The target is the NIF system FeS cluster assembly protein NifU, from the Terrabacteria group.

Target sequence: MYGPKIIEHFQNPRCAGKIPDADGVATIAEGCGDVFRFYVKVRDNRLEKVRYEVKGCPVAIACCSMTAVLAEGKTLVEAMQITNQVVEKALGGLPPEKKHCSNLAADALYEAIQDYLYKRALEGKTSPARSSGDDWRNLYLQRETPGSKGNWR

Starting minibinder: NVSPSMLAAMDEMISILKEVVEALLGGDVDENTRRSLQSYKKLIERYEASDDPEEKERIMDLAMSLVEEDPEIERLFLAARAAREAAAAQ

Predicted structure:
Amino acid sequence: MYGPKIIEHFQNPRCAGKIPDADGVATIAEGCGDVFRFYVKVRDNRLEKVRYEVKGCPVAIACCSMTAVLAEGKTLVEAMQITNQVVEKALGGLPPEKKHCSNLAADALYEAIQDYLYKRALEGKTSPARSSGDDWRNLYLQRETPGSKGNWR
Amino acid sequence: NVSPSMLAAMDEMISILKEVVEALLGGDVDENTRRSLQSYKKLIERYEASDDPEEKERIMDLAMSLVEEDPEIERLFLAARAAREAAAAQ
């Protein structure tokens, strides 16, 4: 027996779909055939867009839908703090045999964020606002070279 | 190009961030906070493993962009930096 929030999110999934030019993507596949895939688009260190594809039971769909709703618009730090427990609570609880669905949805989002961080650090492919990176240079420049902000780029 | 003085500054900043993150992970943190702290830890490890100053600068950019949106970590980072500066002045 599913609670009303699970039924609503299963019947009217939010944020379903792909992001073709996503900044981060991750897929978690279960041995039973369930698949959880999350896409993130990052702007100004926030999740501008969160989308997912899911193959699984109604609870898996509801978990992905709720995870995307909770995450969209959040900073990367806030989104990384969306755990299975946060998702489960937002859905009003899960059937005991389906608790793994919130784990997999939350983990897929977390890994999509890690994919973004990895690519940005390694390849320089970036969607985040450049102003965030400039602040630590200002602290450094103020101590050693006042006013010489842009010469490092 | 990353100058030697900028590289030294980035190494010091990473050392401070590492101190803050390890202190928090060594204490009692809830699961929500632990996951974000583990992400900082991964960035620090990649920084320390890199031999490329430009990659280090990109990792520093990312790490500090997260810190700027994370008030508790930012507060602790600034306090730890101030403490090191005070100790160095003695």

All structures here, and the effects judged at their interfaces, are computed predictions rather than measurements.

## Tyrosine at 39

What does p.Ser39Tyr do to the starting binder, our first reference? Ser39, on helix 2, lies against the target's Met80 and hydrogen-bonds to its Gln114.

The variant ranks far worse and is set aside. No reliable bound arrangement emerges, perhaps because there is no room for a ring.

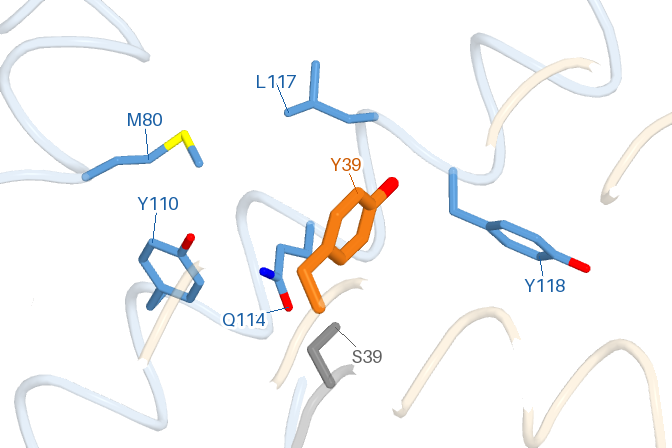
Binder mutation p.Ser39Tyr, old side chain gray and new orange, with target Met80, Tyr110 and Gln114 in blue. Each close-up shows one of several predicted models, with close polar atoms joined by dashes; the discussion ignores those that don't recur across predictions.

## Leucine at 60

On binder helix 3, Met60 rests against the target's Trp136. How does p.Met60Leu fare?

It ranks better and becomes the reference. Leucine touches the same tryptophan, so the contacts alone don't explain the gain, though a less flexible side chain may settle against the ring more readily.

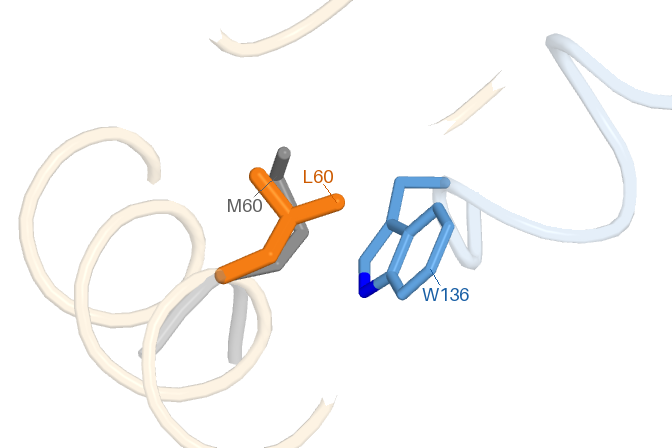
Binder mutation p.Met60Leu beside target Trp136.

## Alanine at 32

Asn32, on binder helix 2, touches target Gln81 and Thr83, hydrogen-bonding to the latter. What happens with p.Asn32Ala?

This variant is expected to be a much stronger binder, and the mutation is carried forward. Alanine keeps only the Gln81 contact, while binder Arg35 gains a hydrogen bond to the backbone of target Met80. A smaller residue may let the helix seat more snugly.

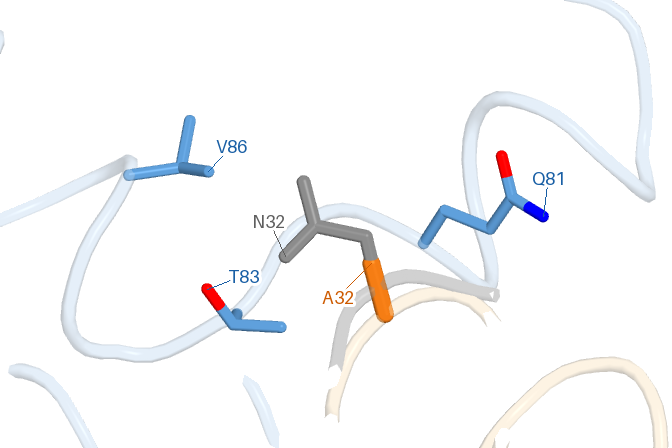
Binder mutation p.Asn32Ala with target Gln81 and Thr83.

## Aspartate at 69

Does side-chain length matter at the end of binder helix 3? The mutation p.Glu69Asp shortens an acid that leans on target Thr75.

The change is predicted to be advantageous and joins the reference. Aspartate retains both the charge and the Thr75 contact, leaving the cause unclear.

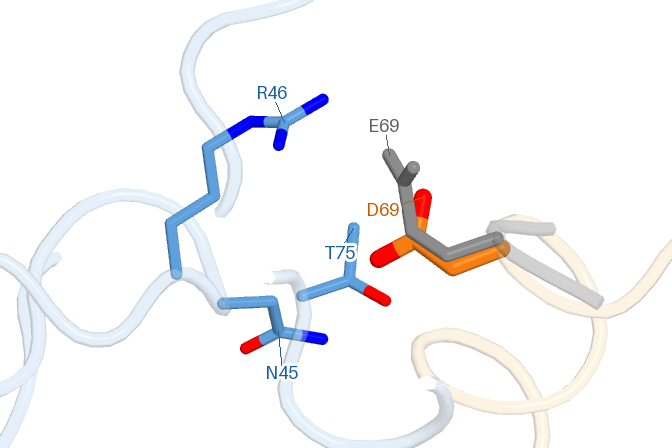
Binder mutation p.Glu69Asp near target Asn45 and Thr75.

## Glutamine at 66

Leu66, on binder helix 3, nestles among target Leu76, Val77 and Leu117. How does this patch respond to p.Leu66Gln?

The variant ranks far worse, so leucine stays. Glutamine hydrogen-bonds to target Gln114, but the hydrophobic contacts disappear and the binder shifts, rearranging contacts along helix 2. A polar bond apparently cannot make up for leaving this greasy patch.

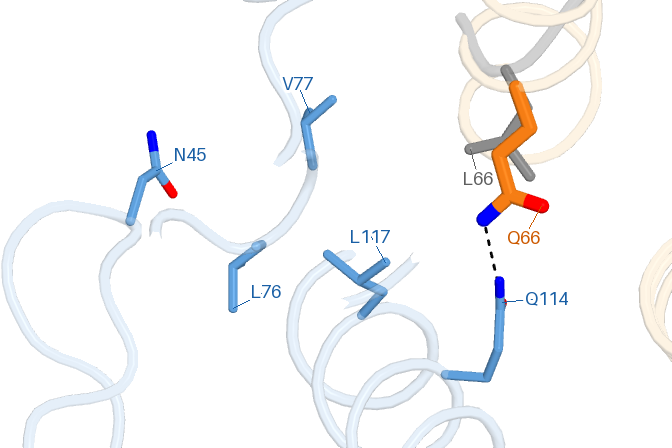
Binder mutation p.Leu66Gln among target Leu76, Val77, Gln114 and Leu117.

## Glutamate at 35

What follows from reversing a charge on binder helix 2 with p.Arg35Glu? Arg35 forms a salt bridge with target Asp107, hydrogen-bonds to the target backbone at Met80 and Ala106, and lies against target Tyr110.

The predicted effect is severely damaging, and arginine is kept. Glutamate retains only a hydrogen bond from its own backbone to Tyr110, and binder Leu66 loses touch with target Leu117. The acid cannot donate arginine's hydrogen bonds and is probably repelled by Asp107.

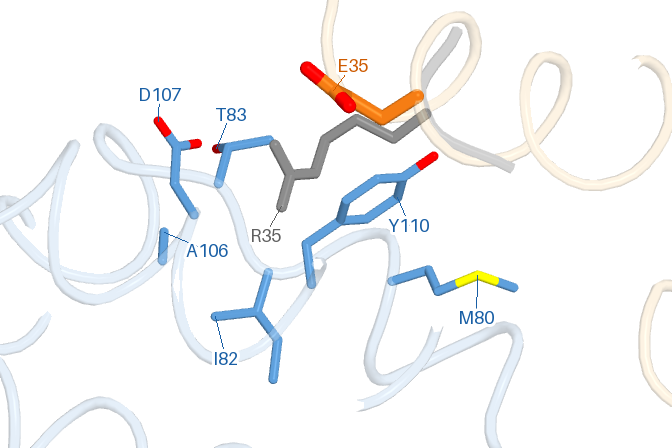
Binder mutation p.Arg35Glu with target Met80, Ala106, Asp107 and Tyr110.

## Histidine at 81

Arg81, on binder helix 4, touches target Tyr140 and hydrogen-bonds to its backbone. Where does p.Arg81His rank?

It comes out about level, leaving the reference unchanged. Histidine meets target Leu139 instead. New contacts elsewhere, including a salt bridge from binder Asp69 to target Arg130, may offset the lost bond.

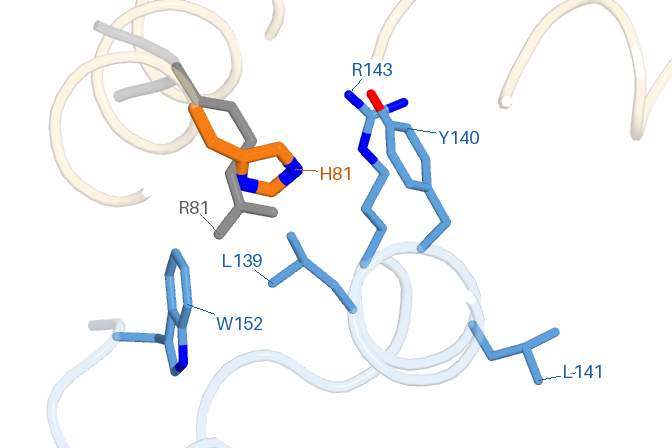
Binder mutation p.Arg81His near target Leu139 and Tyr140.

## Glutamine at 46

What about p.Arg46Gln, on binder helix 2? The arginine rests on target Tyr118 and hydrogen-bonds to its backbone.

The mutation is predicted to be tolerated but brings no gain and is not kept. Glutamine still touches Tyr118 without the hydrogen bond, suggesting that neither bond nor charge contributes much.

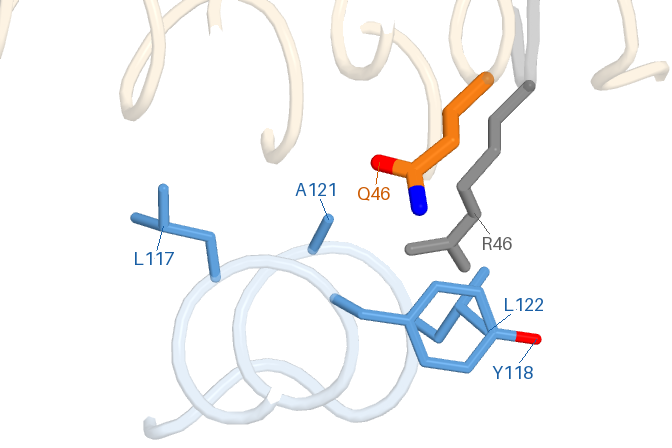
Binder mutation p.Arg46Gln beside target Tyr118.

## Aspartate at 39

Besides meeting target Met80 and Gln114, binder Ser39 hydrogen-bonds through its backbone to target Tyr110. How does p.Ser39Asp compare?

A much weaker binder is expected, and the reference stands. As with tyrosine, the binder cannot be placed with confidence. Even this modest extra bulk may crowd the site, and burying a charge is usually costly.

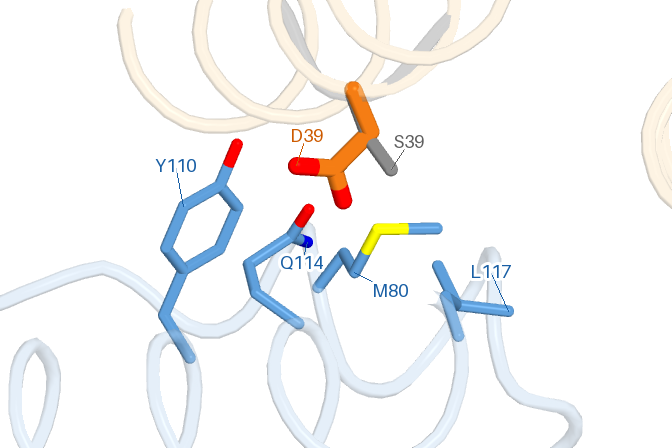
Binder mutation p.Ser39Asp, overlaid on the reference's pose, with target Met80, Tyr110 and Gln114.

## Alanine at 39

And p.Ser39Ala, which removes the binder hydroxyl that bonds to target Gln114?

The ranking hardly moves, so serine remains. Alanine keeps the contact with target Met80 without serine's hydrogen bonds. Taken with tyrosine and aspartate, this suggests that small size matters more here than hydrogen bonding.

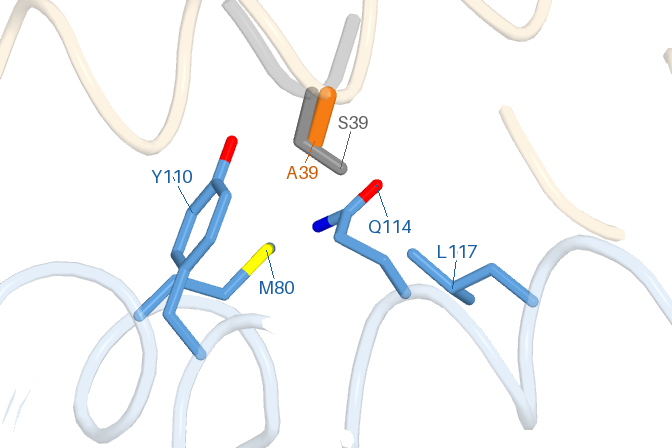
Binder mutation p.Ser39Ala with target Met80, Tyr110 and Gln114.

## Phenylalanine at 78

Leu78, on binder helix 4, sits against target Tyr140. Does the aromatic ring of p.Leu78Phe make a difference?

The variant ranks about the same and is not adopted. Phenylalanine touches target Leu139, while binder Ala9 picks up Tyr140, which looks like an even trade.

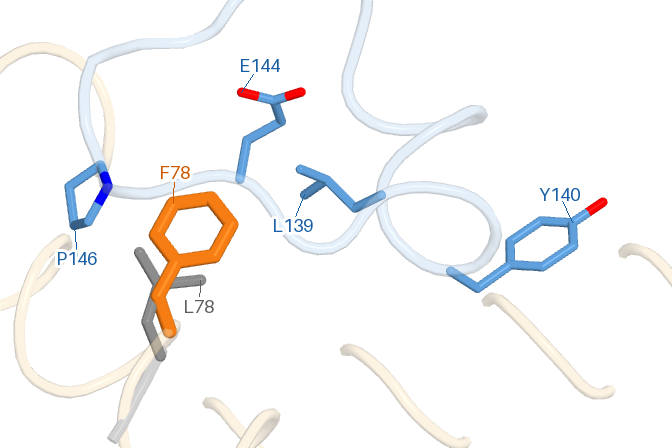
Binder mutation p.Leu78Phe near target Leu139 and Tyr140.

## Leucine at 32

Binder Ala32 touches target Gln81. What does the larger hydrophobic side chain of p.Ala32Leu bring?

It is predicted to be highly damaging, and alanine stays. Leucine still reaches Gln81, but binder Ser36 loses its hold on that residue, and binder Arg35 loses its bond to the target's Met80 backbone. The added bulk seems to prop the helix away.

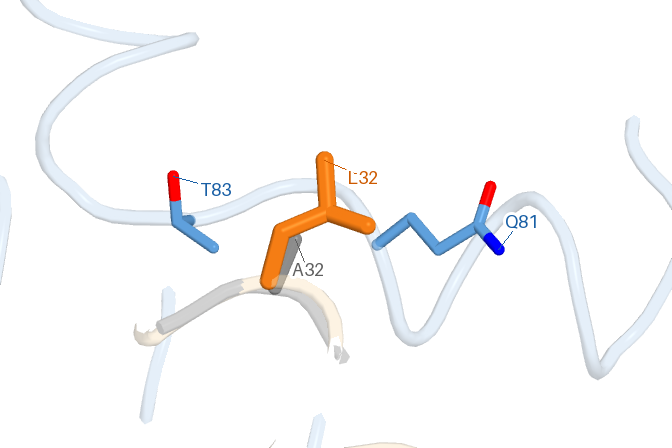
Binder mutation p.Ala32Leu with target Gln81 and Thr83.

## Glutamine at 85

Glu85, on binder helix 4, only grazes target Arg143. What comes of neutralizing it with p.Glu85Gln?

The predicted effect is neutral, and the reference holds. Glutamine brushes Arg143 just as lightly, so this charge probably matters little.

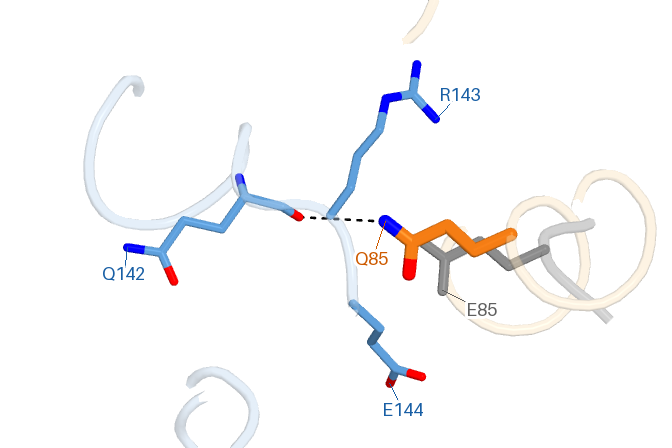
Binder mutation p.Glu85Gln near target Arg143.

## Glutamine at 57

How does p.Glu57Gln fare on binder helix 3, where glutamate lies against target Arg137 and forms a salt bridge with it?

It ranks alongside the reference and is not carried forward. Glutamine makes no lasting target contact. The bridge may be worth little, as is common when water competes for the charges.

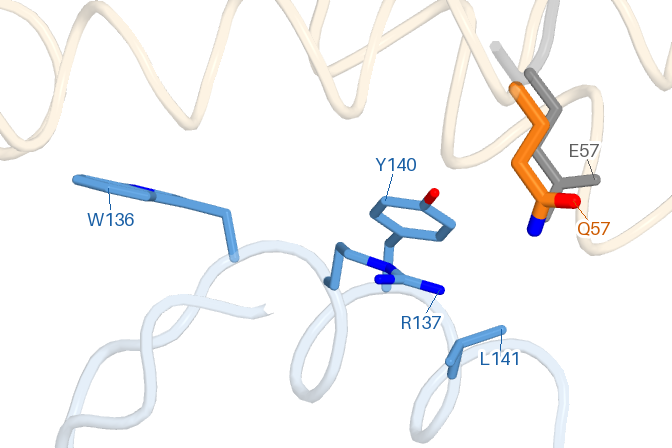
Binder mutation p.Glu57Gln with target Trp136 and Arg137.

## Histidine at 62

Leu62, on binder helix 3, fits against target Leu117, Arg120 and Ala121. What is the effect of p.Leu62His?

The variant is expected to bind far more weakly and is dropped. With no trustworthy pose, the reason is uncertain, but a flat, polar ring likely suits this largely nonpolar surface poorly.

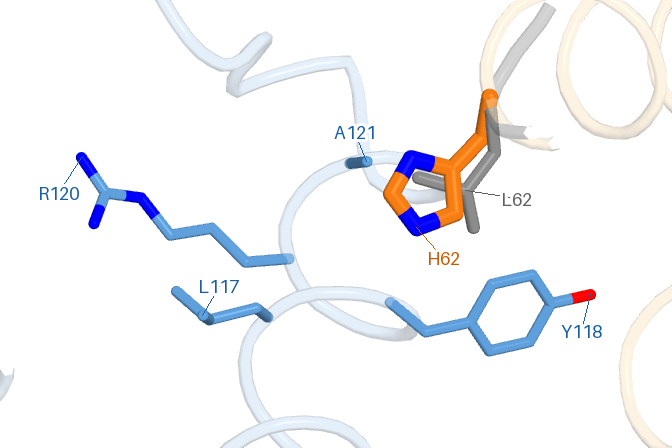
Binder mutation p.Leu62His among target Leu117, Arg120 and Ala121.

## Tyrosine at 32

What if p.Ala32Tyr puts a ring where the binder's alanine meets target Gln81?

This ranks far worse, so alanine is retained. Tyrosine touches target Gln81 and Val86, yet binder Arg35 and Ser36 lose the same contacts as with leucine. Alanine's advantage over asparagine, leucine and tyrosine points to size as the deciding property.

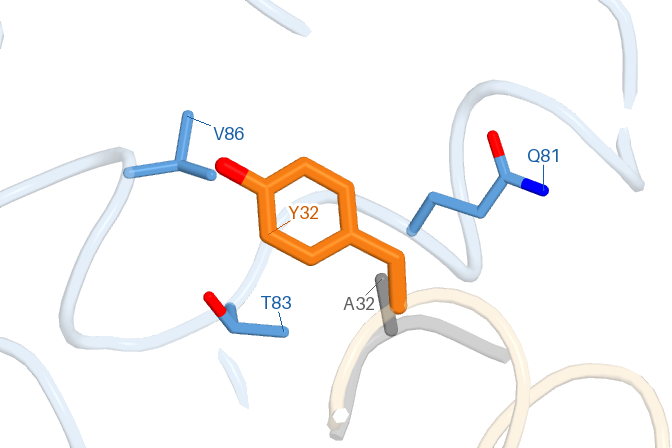
Binder mutation p.Ala32Tyr with target Gln81, Thr83 and Val86.

## Aspartate at 85

Does p.Glu85Asp, shortening the binder acid that skims target Arg143, change the ranking?

It is predicted to be tolerated, without benefit, and glutamate stays. Aspartate has no steady target partner, consistent with a position on the fringe of the interface.

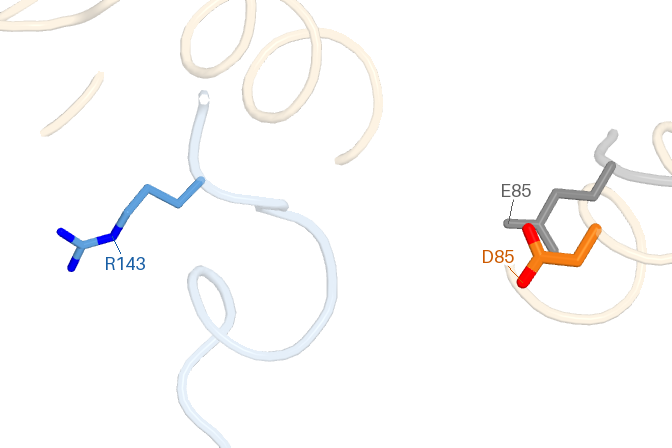
Binder mutation p.Glu85Asp near target Arg143.

## What the predictions favor

The best design combines p.Met60Leu, p.Asn32Ala and p.Glu69Asp, and ranks far better than the start.

Final sequence: NVSPSMLAAMDEMISILKEVVEALLGGDVDEATRRSLQSYKKLIERYEASDDPEEKERILDLAMSLVEDDPEIERLFLAARAAREAAAAQ

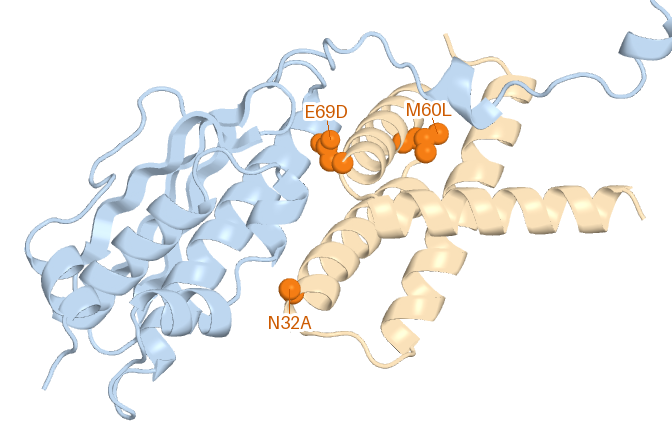
The final complex, target pale blue and binder pale orange, with binder Ala32, Leu60 and Asp69 as orange spheres.

On binder helix 2, the predictions favor arginine at 35, reaching target Asp107 and nearby backbone, flanked by small residues: alanine at 32 and serine or alanine at 39. On helix 3, they favor leucines at 62 and 66 against the target surface formed by Leu76, Val77, Leu117 and Ala121. Leucine at 60, against target Trp136, and aspartate at 69, beside target Thr75, bring further gains.

Binder positions 46, 57, 78, 81 and 85 accept the substitutions tried with little predicted effect. The changes to avoid, by these predictions, are bulk at 32, a large or acidic residue at 39, charge reversal at 35, and polar replacements at 62 or 66.